Side-chain changes in an antibody Fv designed against a Bacillota signal transducing protein

The starting design was an antibody Fv directed at a signal transducing protein from Bacillota, or possibly one domain of it. All structures and outcomes here were predicted by computer, and none was checked by experiment.

Target sequence: MLKNLIKNLLQAKWEIVFSTQNIEKYAKVKGKLLNNKIKIKTEMCSSGGGQGGGYGFATTYHILVRSEDIHKANEAIHSIC

Starting design: VH: QVQLQESGPGLVKPSETLSLTCTVSGFSVDGNPWHWVRQAPGKGLEWLGVIENPDMTTYNTPFTSRLTISVDTSKNQFSLKLSSVTAADTAVYYCARSDFYSLDHWGQGTLVTVSS VL: EIVLTQSPDFQSVTPKEKVTITCRASQSLSKYLHWYQQKPDQSPKLLIKHATTLESGIPSRFSGSGSGTDFTLTINSLEAEDAATYYCQQGVFEPSTFGQGTKLEIK

Predicted starting complex, target first:
Amino acid sequence: MLKNLIKNLLQAKWEIVFSTQNIEKYAKVKGKLLNNKIKIKTEMCSSGGGQGGGYGFATTYHILVRSEDIHKANEAIHSIC
Amino acid sequence: QVQLQESGPGLVKPSETLSLTCTVSGFSVDGNPWHWVRQAPGKGLEWLGVIENPDMTTYNTPFTSRLTISVDTSKNQFSLKLSSVTAADTAVYYCARSDFYSLDHWGQGTLVTVSS
Amino acid sequence: EIVLTQSPDFQSVTPKEKVTITCRASQSLSKYLHWYQQKPDQSPKLLIKHATTLESGIPSRFSGSGSGTDFTLTINSLEAEDAATYYCQQGVFEPSTFGQGTKLEIK
């Protein structure tokens, strides 16, 4: 129990570095981060129109990195390669 | 030219751990993502998991508690360990490389039989 | 998890005829759908990447089309060596998934 709690407290926070509803942008940015050996997590969220209109559900793709990797991730996302 | 070669025991007893190694030549194992895929006799292809770098792995849902994929950069190899095997784990096991999500290079495959 | 459904499961065709195999995805993949050929007792071989791009060394009789959820592999003049099982695959979303396969026989 205590060792697991300590490990959880030492884990780096995961922060969103990129979000899009465009699959092509998601795939390209994900590929750039992976090619730069940056550890990532991905999340997919569906949002629906509530009362008051809008189209139906749209999927938003989130790419997260560890907090210590944010600067490196932003550089990789904006690089040509 | 990138080449992949699976190696490991062809026979594993039930409840034991299946252990395979993929040796990569012509390319650094640090480069692209590395995958394990298996195929039970007469069945389709089943994706097991991927390692993107030494500490980033993703496993297919049925295998999350039993599967470990790791890399050894000094030997230019990556490995699969599948614990607590049953006859249902009898399959040909392939290692593969991906490039922008396609699996462009495959090993020749190795049959692993789980039997008493 | 993204389900890829191929059609047909099995097809017996005459040499030199045109063959069409389809793959439908349970959600949009944009162009990130790939086709593989597996001959008996061999490992899979990448034919088409990113829906339409022919892999180096693959004969030009193979082509791919589609985007989003509906994809097609076409063999324009079937040859005897094309007897194989064909799989579609996506890896853009985890877990990576394969279609159930289409077995192609030449008669």
């Amino acid at each position: 129990m205590l060792k697991n709690l300590i490990k959880n407290l030492l884990q780096a926070k995961w922060e969103i570095v990129f979000s899009t509803q465009n699959i092509e942008k998601y795939a390209k940015v994900k590929g750039k981060l992976l090619n730069n050996k940056i550890k990532i997590k991905t999340e997919m969220c569906s949002s629906g129109g509530g009362q008051g209109g809008g189209y139906g559900f749209a999927t938003t793709y989130h790419i997260l990195v560890r907090s210590e990797d944010i600067h490196k991730a932003n550089e990789a996302i904006h690089s040509i390669c | 030219q990138v080449q992949l070669q699976e190696s490991g025991p062809g026979l594993v007893k039930p409840s034991e751990t299946l252990s395979l190694t993929c040796t990569v030549s012509g390319f650094s194992v640090d480069g692209n993502p590395w995958h394990w895929v298996r195929q039970a006799p007469g069945k389709g292809l089943e994706w097991l998991g991927v390692i993107e770098n030494p500490d980033m792995t993703t496993y297919n849902t049925p295998f999350t508690s039993r599967l470990t994929i790791s890399v050894d950069t000094s030997k230019n190899q990556f490995s699969l360990k599948l614990s607590s095997v049953t006859a249902a784990d009898t399959a040909v096991y392939y290692c593969a490389r991906s490039d922008f999500y396609s699996l462009d290079h495959w090993g020749q495959g190795t049959l692993v039989t789980v039997s008493s | 998890e993204i389900v890829l459904t191929q059609s047909p499961d099995f097809q017996s065709v005459t040499p030199k005829e045109k063959v069409t195999i389809t793959c439908r995805a349970s959600q949009s993949l944009s162009k990130y759908l790939h086709w593989y050929q597996q001959k008996p007792d061999q490992s899979p071989k990448l034919l088409i990447k990113h829906a339409t791009t022919l892999e180096s060394g693959i004969p030009s009789r193979f082509s791919g089309s589609g985007s989003g959820t509906d994809f097609t592999l076409t063999i324009n003049s079937l040859e005897a060596e094309d007897a194989a099982t064909y799989y579609c695959q996506q890896g853009v979303f985890e877990p990576s998934t394969f279609g159930q396969g289409t077995k192609l026989e030449i008669k």

Numbering runs sequentially along each chain and follows no antibody scheme. Binder positions carry the label VH or VL, and unlabelled numbered residues belong to the target.

The Fv sat along a helical stretch of the target. In CDR-L1, VL Ser30 lay against Ile23 and VL Tyr32 against Glu24 and Ala27. Both hydrogen-bonded to Glu24, which also formed a salt bridge with VL Lys31. In CDR-L3, VL Val92 touched Ala27 and made a backbone hydrogen bond to Lys30, while VL Phe93 nestled among Ile23, Tyr26, Met44 and Tyr61. In CDR-H3, VH Phe100 covered Gly31, and VH Tyr101 rested on Ala27 and Lys30, hydrogen-bonding to the backbone of Ala27 and Gly31. In CDR-H2, VH Glu52 met Leu34, and VH Met56 reached the loop residues Lys39 and Ile40.

Trial 1. The predicted interaction between the target and the VL Phe93→Trp variant suffered. Phenylalanine had bridged Ile23 and Tyr26 on the helix and Met44 and Tyr61 on the strands, whereas tryptophan could not be placed reliably. Its larger ring may not have fitted this hydrophobic patch. The starting design remained the running best.

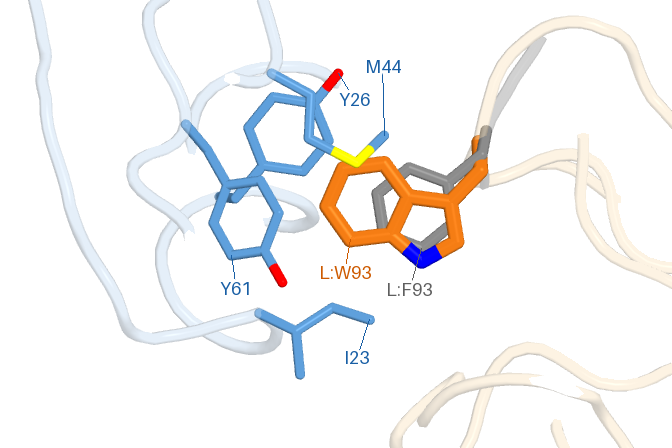
VL Phe93→Trp, with the old side chain in gray, the new one in orange, and target Ile23, Tyr26, Met44 and Tyr61 in blue. In every panel, a dashed line is a polar contact in that particular model; the description keeps to bonds found in a majority of the models.

Trial 2. With VH Glu52→Tyr, predicted binding improved. Both side chains leaned on Leu34, but an aromatic ring probably suited that nonpolar surface better than a carboxylate, which is costly to shield from water. Although VH Tyr101 lost its hydrogen bond to Gly31, the change was carried forward.

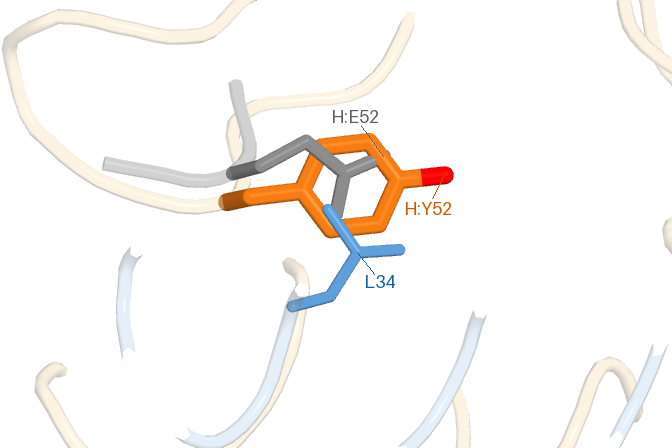
VH Glu52→Tyr beside target Leu34.

Trial 3. For the VL Phe93→Met variant, the computed strength of binding shrank. Methionine still reached Tyr26, Met44 and Tyr61 but let go of Ile23, while VL Ser30 gained packing against Glu24. A slimmer, more flexible side chain seemingly covered the patch less well, and phenylalanine stayed.

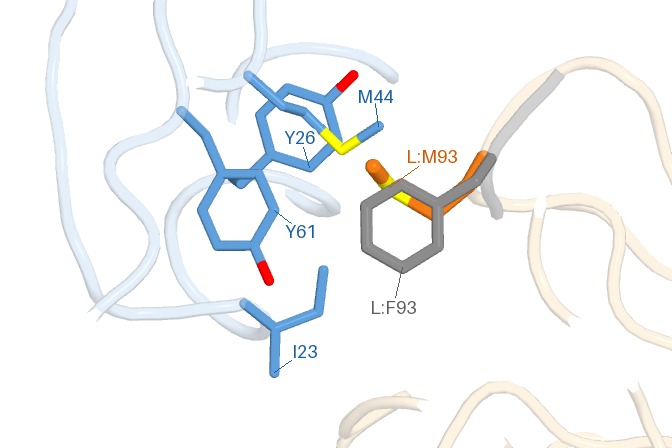
VL Phe93→Met among target Ile23, Tyr26, Met44 and Tyr61.

Trial 4. According to the prediction, the VH Thr58→Val variant bound the target better than the running best. Neither side chain at this CDR-H2 position touched the target consistently, so direct contacts did not explain the gain. A salt bridge appeared elsewhere, between VL Glu94 and Lys30, perhaps through a small shift in how the Fv sat. Valine was kept.

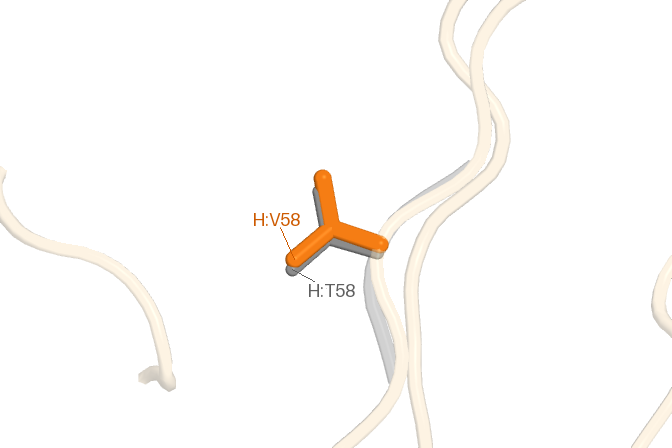
VH Thr58→Val, with no target residue near enough to be drawn.

Trial 5. With VL Tyr32→Glu introduced, the predicted affinity fell. In the running best, tyrosine lay across Ile23, Glu24 and Ala27 and hydrogen-bonded to Glu24. Glutamate only grazed Ile23, and CDR-H3 lost packing against Ala27 and Lys30. A negative charge next to Glu24 was probably unwelcome, and the change was dropped.

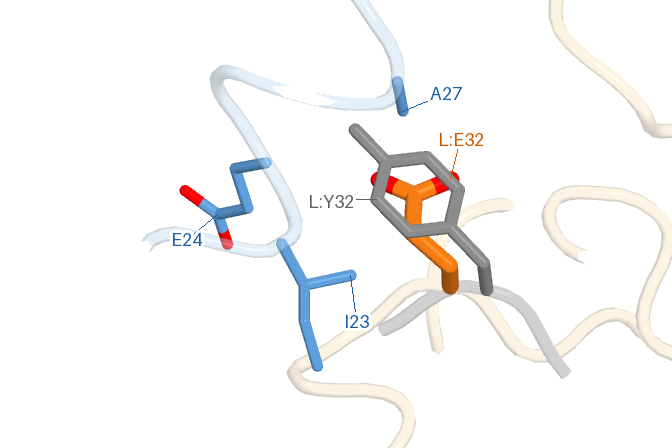
VL Tyr32→Glu beside target Ile23, Glu24 and Ala27.

Trial 6. Introducing VH Tyr101→Asn sharply lowered the binder's expected affinity. Tyrosine had rested on Ala27 and Lys30 and, in this running best, again bonded to the backbone of both Ala27 and Gly31. Asparagine had no dependable placement. Although it can form hydrogen bonds, it presumably lacked the reach and broad face of tyrosine, which was retained.

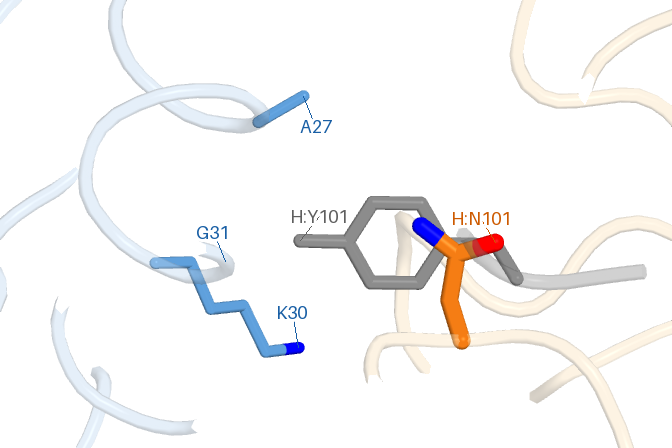
VH Tyr101→Asn with target Ala27, Lys30 and Gly31.

Trial 7. The modelled interaction between the target and the VH Met56→Trp variant weakened. Tryptophan touched Leu34, Lys39 and Ile40, just as methionine did in the running best. Elsewhere, VH Phe100 moved from Ala27 to Gly31 and VL Tyr32 left Ile23, so the extra bulk may have disturbed the wider fit. Methionine stayed.

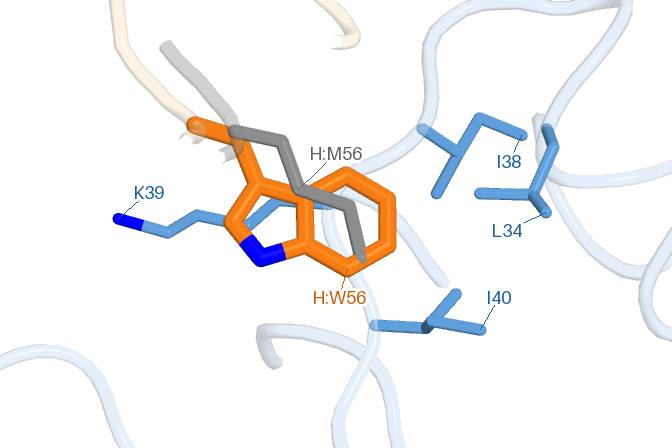
VH Met56→Trp near target Leu34, Ile38, Lys39 and Ile40.

Trial 8. With VL Tyr32→Ala, predicted binding suffered greatly. Alanine kept neither the packing against Ile23, Glu24 and Ala27 nor the hydrogen bond to Glu24, and CDR-H3 again lost contacts with Ala27 and Lys30. A lone methyl group was apparently too short to engage the helix, and the change was discarded.

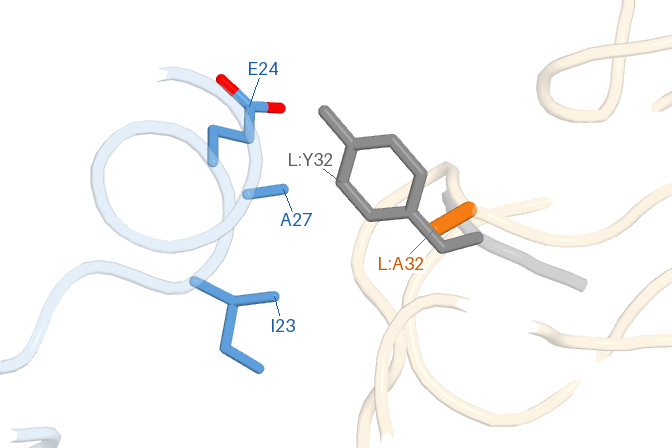
VL Tyr32→Ala with target Ile23, Glu24 and Ala27.

Trial 9. For the VL Phe93→Gly variant, the computed strength of binding shrank drastically. The ring that had met Ile23, Tyr26, Met44 and Tyr61 was gone, and glycine's position was uncertain. The change probably left the patch uncovered and may also have loosened CDR-L3. It was not kept.

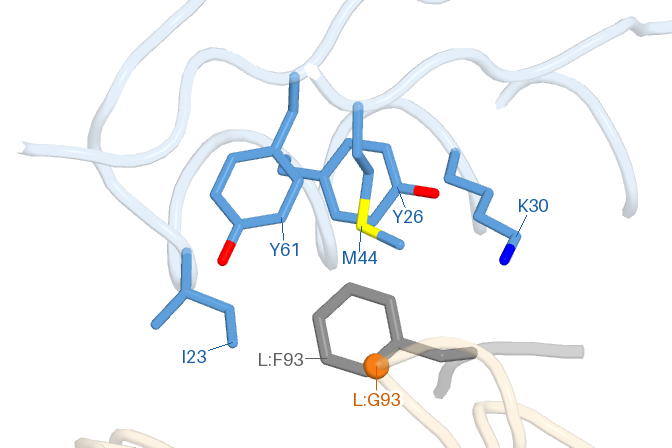
VL Phe93→Gly with target Ile23, Tyr26, Lys30, Met44 and Tyr61.

Trial 10. The VH Asn53→Phe variant was predicted to bind the target better than the running best. Asparagine at this CDR-H2 position had touched only Lys37. Phenylalanine kept that contact and added Leu34 and Ile38, plausibly burying more nonpolar surface where the target's helix gave way to a loop. The change joined VH Tyr52 and VH Val58 in the running best.

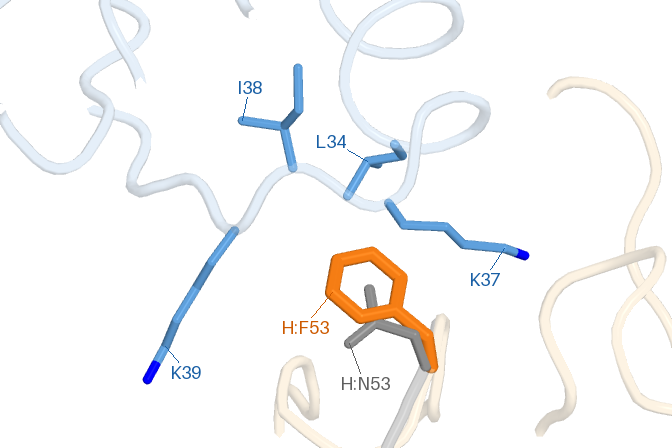
VH Asn53→Phe near target Leu34, Lys37, Ile38 and Lys39.

Trial 11. With VH Met56→Thr introduced, the modelled affinity fell steeply. Threonine held on to Lys39 but lost Leu34 and Ile40, and VH Phe53 came away from Leu34 and Ile38. A new salt bridge from VH Asp55 to Lys39 did not compensate. The short, polar side chain seemed unable to span this surface, so methionine remained.

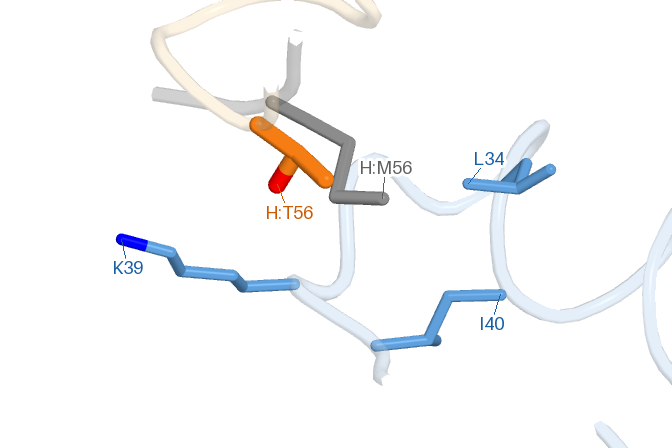
VH Met56→Thr beside target Leu34, Lys39 and Ile40.

Trial 12. Introducing VL Phe93→Leu kept the predicted affinity about the same. Leucine reached Ile23, Tyr26, Met44 and Tyr61, as phenylalanine had, while Ile23 traded its contacts with VL Ser30 and VL Tyr32 for one with VL Val92. This suggested that a well-fitting hydrophobic shape mattered more than aromaticity. With no clear gain, the running best stood.

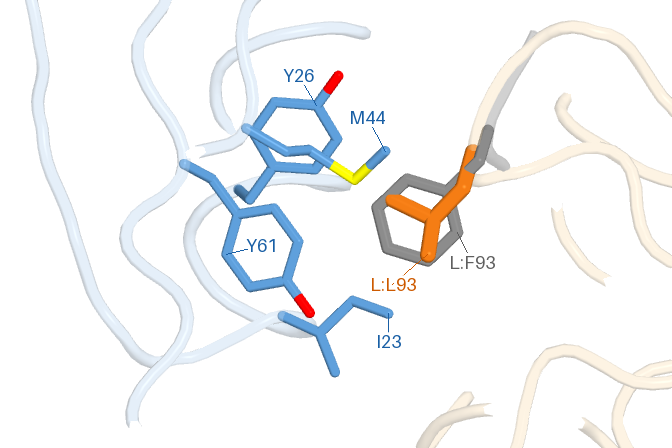
VL Phe93→Leu among target Ile23, Tyr26, Met44 and Tyr61.

Trial 13. The computed interaction between the target and the VL Glu94→Ser variant suffered heavily. Glutamate in CDR-L3 had formed a salt bridge with Lys30, which the short, neutral serine merely brushed. Losing the charge pair was a likely cause, though VH Phe53 also lost Leu34 and Ile38. Glutamate was retained.

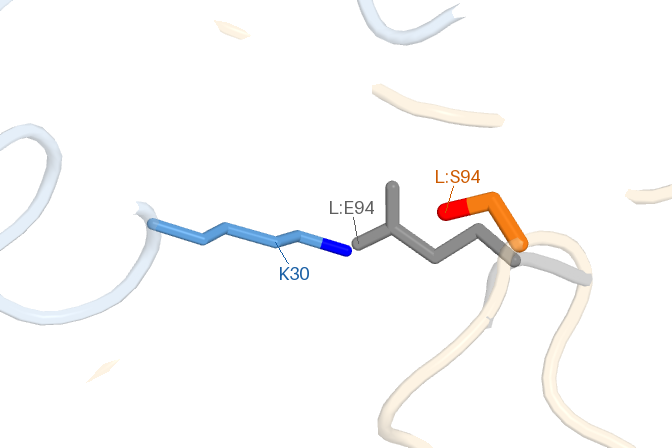
VL Glu94→Ser next to target Lys30.

Trial 14. With VL Tyr32→Thr, predicted binding was essentially unaffected. Tyrosine by now lay against Ile23, Glu24 and Ala27 without its earlier hydrogen bond, and threonine only skimmed Ile23 and Glu24. Its neighbours may have made up the difference, since Glu24 gained packing from VL Ser30 and a backbone hydrogen bond from VL Lys31. The running best kept tyrosine.

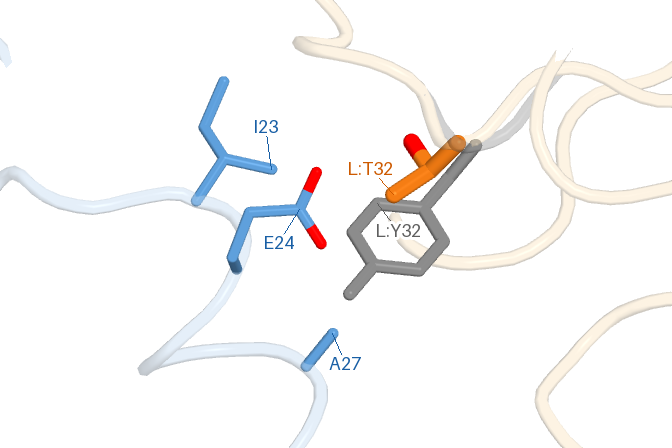
VL Tyr32→Thr beside target Ile23, Glu24 and Ala27.

Trial 15. For the VL Ser30→Arg variant, the expected strength of binding shrank severely. Serine had touched Ile23 and hydrogen-bonded to Glu24, whereas arginine only lay against Glu24, forming no salt bridge despite the opposite charge. VH Asp55 paired with Lys39, but VH Phe53 left Leu34 and Ile38. The site may have been too tight for a long side chain, and serine stayed.

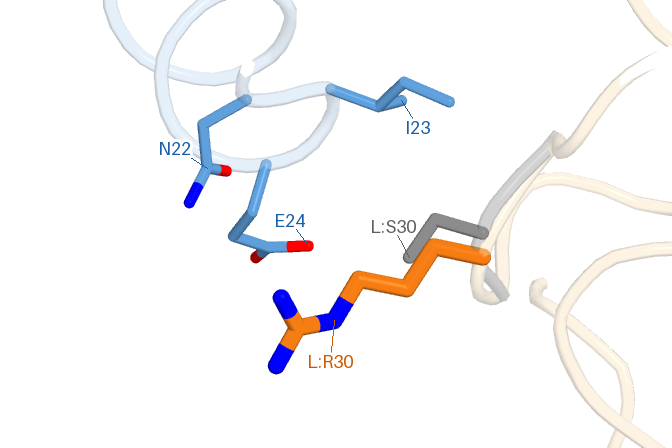
VL Ser30→Arg with target Asn22, Ile23 and Glu24.

Trial 16. According to the prediction, the VL Phe93→Gln variant bound far worse than the running best. Glutamine kept Met44 and Tyr61, even hydrogen-bonding to the latter, but lost Ile23 and Tyr26. VH Phe53 and VH Phe100 also shed contacts with the helix. A polar amide was probably a poor substitute on this hydrophobic patch, and it was set aside.

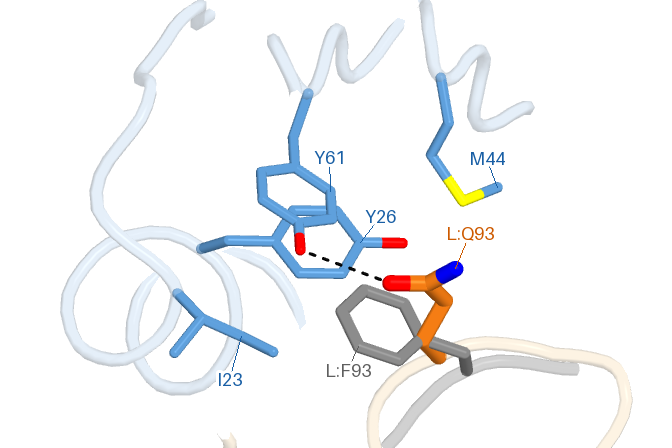
VL Phe93→Gln among target Ile23, Tyr26, Met44 and Tyr61.

Trial 17. With VL Tyr32→Arg introduced, the predicted affinity fell a long way. Arginine made a salt bridge with Glu24 but gave up tyrosine's packing against Ile23, Glu24 and Ala27. VH Phe100 left Ala27 for Leu34 and Asn35, and VH Phe53 lost Leu34 and Ile38. The lost packing apparently outweighed the new charge pair, and tyrosine remained.

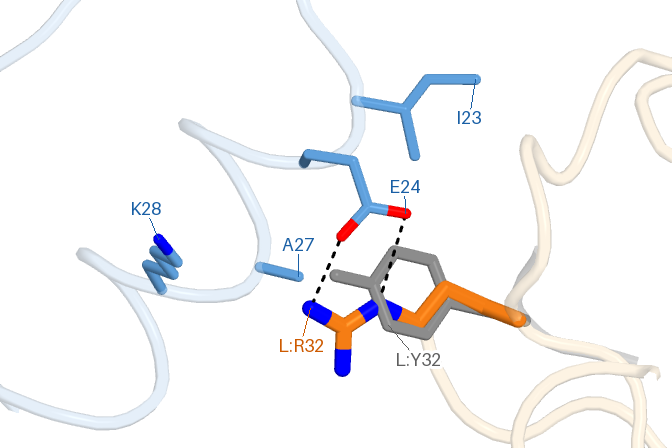
VL Tyr32→Arg near target Ile23, Glu24, Ala27 and Lys28.

Trial 18. Introducing VL Glu94→Leu greatly lowered the modelled affinity. The salt bridge to Lys30 vanished, and leucine found no lasting contact of its own. VH Phe53 again lost Leu34 and Ile38, VH Phe100 slid from Ala27 to Gly31, and VH Asp55 paired with Lys39. Together with the serine result, this pointed to the negative charge as the useful feature. The change was dropped.

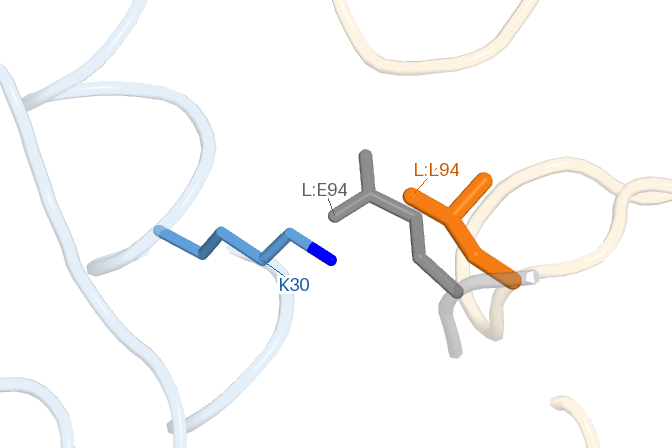
VL Glu94→Leu next to target Lys30.

The best design overall came from trial 10 and carried VH Glu52→Tyr, VH Asn53→Phe and VH Thr58→Val, all in CDR-H2. It was predicted to bind far better than the starting design, and its interface was modelled with confidence.

Final design: VH: QVQLQESGPGLVKPSETLSLTCTVSGFSVDGNPWHWVRQAPGKGLEWLGVIYFPDMTVYNTPFTSRLTISVDTSKNQFSLKLSSVTAADTAVYYCARSDFYSLDHWGQGTLVTVSS VL: EIVLTQSPDFQSVTPKEKVTITCRASQSLSKYLHWYQQKPDQSPKLLIKHATTLESGIPSRFSGSGSGTDFTLTINSLEAEDAATYYCQQGVFEPSTFGQGTKLEIK

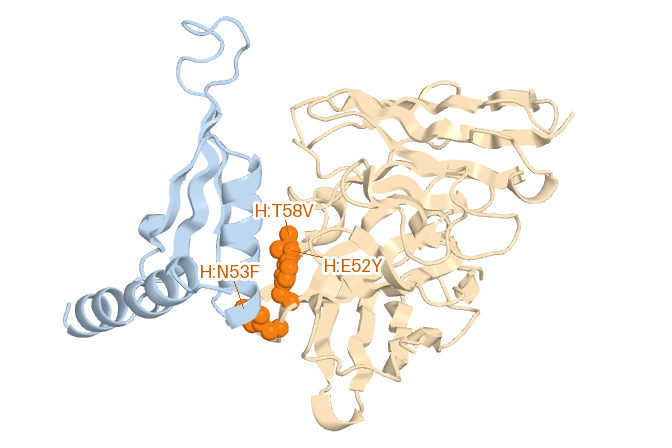
The whole final complex, with the target in pale blue, the binder in pale orange, and the side chains that differ from the start as orange spheres.

For this target, the predictions favored hydrophobic cover at both ends of the helical site, with specific polar contacts between them. Around Leu34 and the adjoining loop, they preferred aromatic rings at VH 52 and VH 53, and methionine over bulkier tryptophan or shorter threonine at VH 56. Valine at VH 58 helped without steadily touching the target. The patch of Ile23, Tyr26, Met44 and Tyr61 was best served by phenylalanine or leucine at VL 93, with tryptophan and methionine worse, and glycine and glutamine much worse.

Along the helix, the predictions favored tyrosine at VH 101 to reach the target's backbone, glutamate at VL 94 to pair with Lys30, and a small hydrogen-bonding serine over arginine at VL 30. VL 32 accepted tyrosine or threonine, both neutral and hydroxyl-bearing, but fared poorly with alanine or either charge. The changes to avoid were those that removed the charge facing Lys30, stripped away a well-fitted side chain without compensation, or traded broad packing for an isolated hydrogen bond or salt bridge.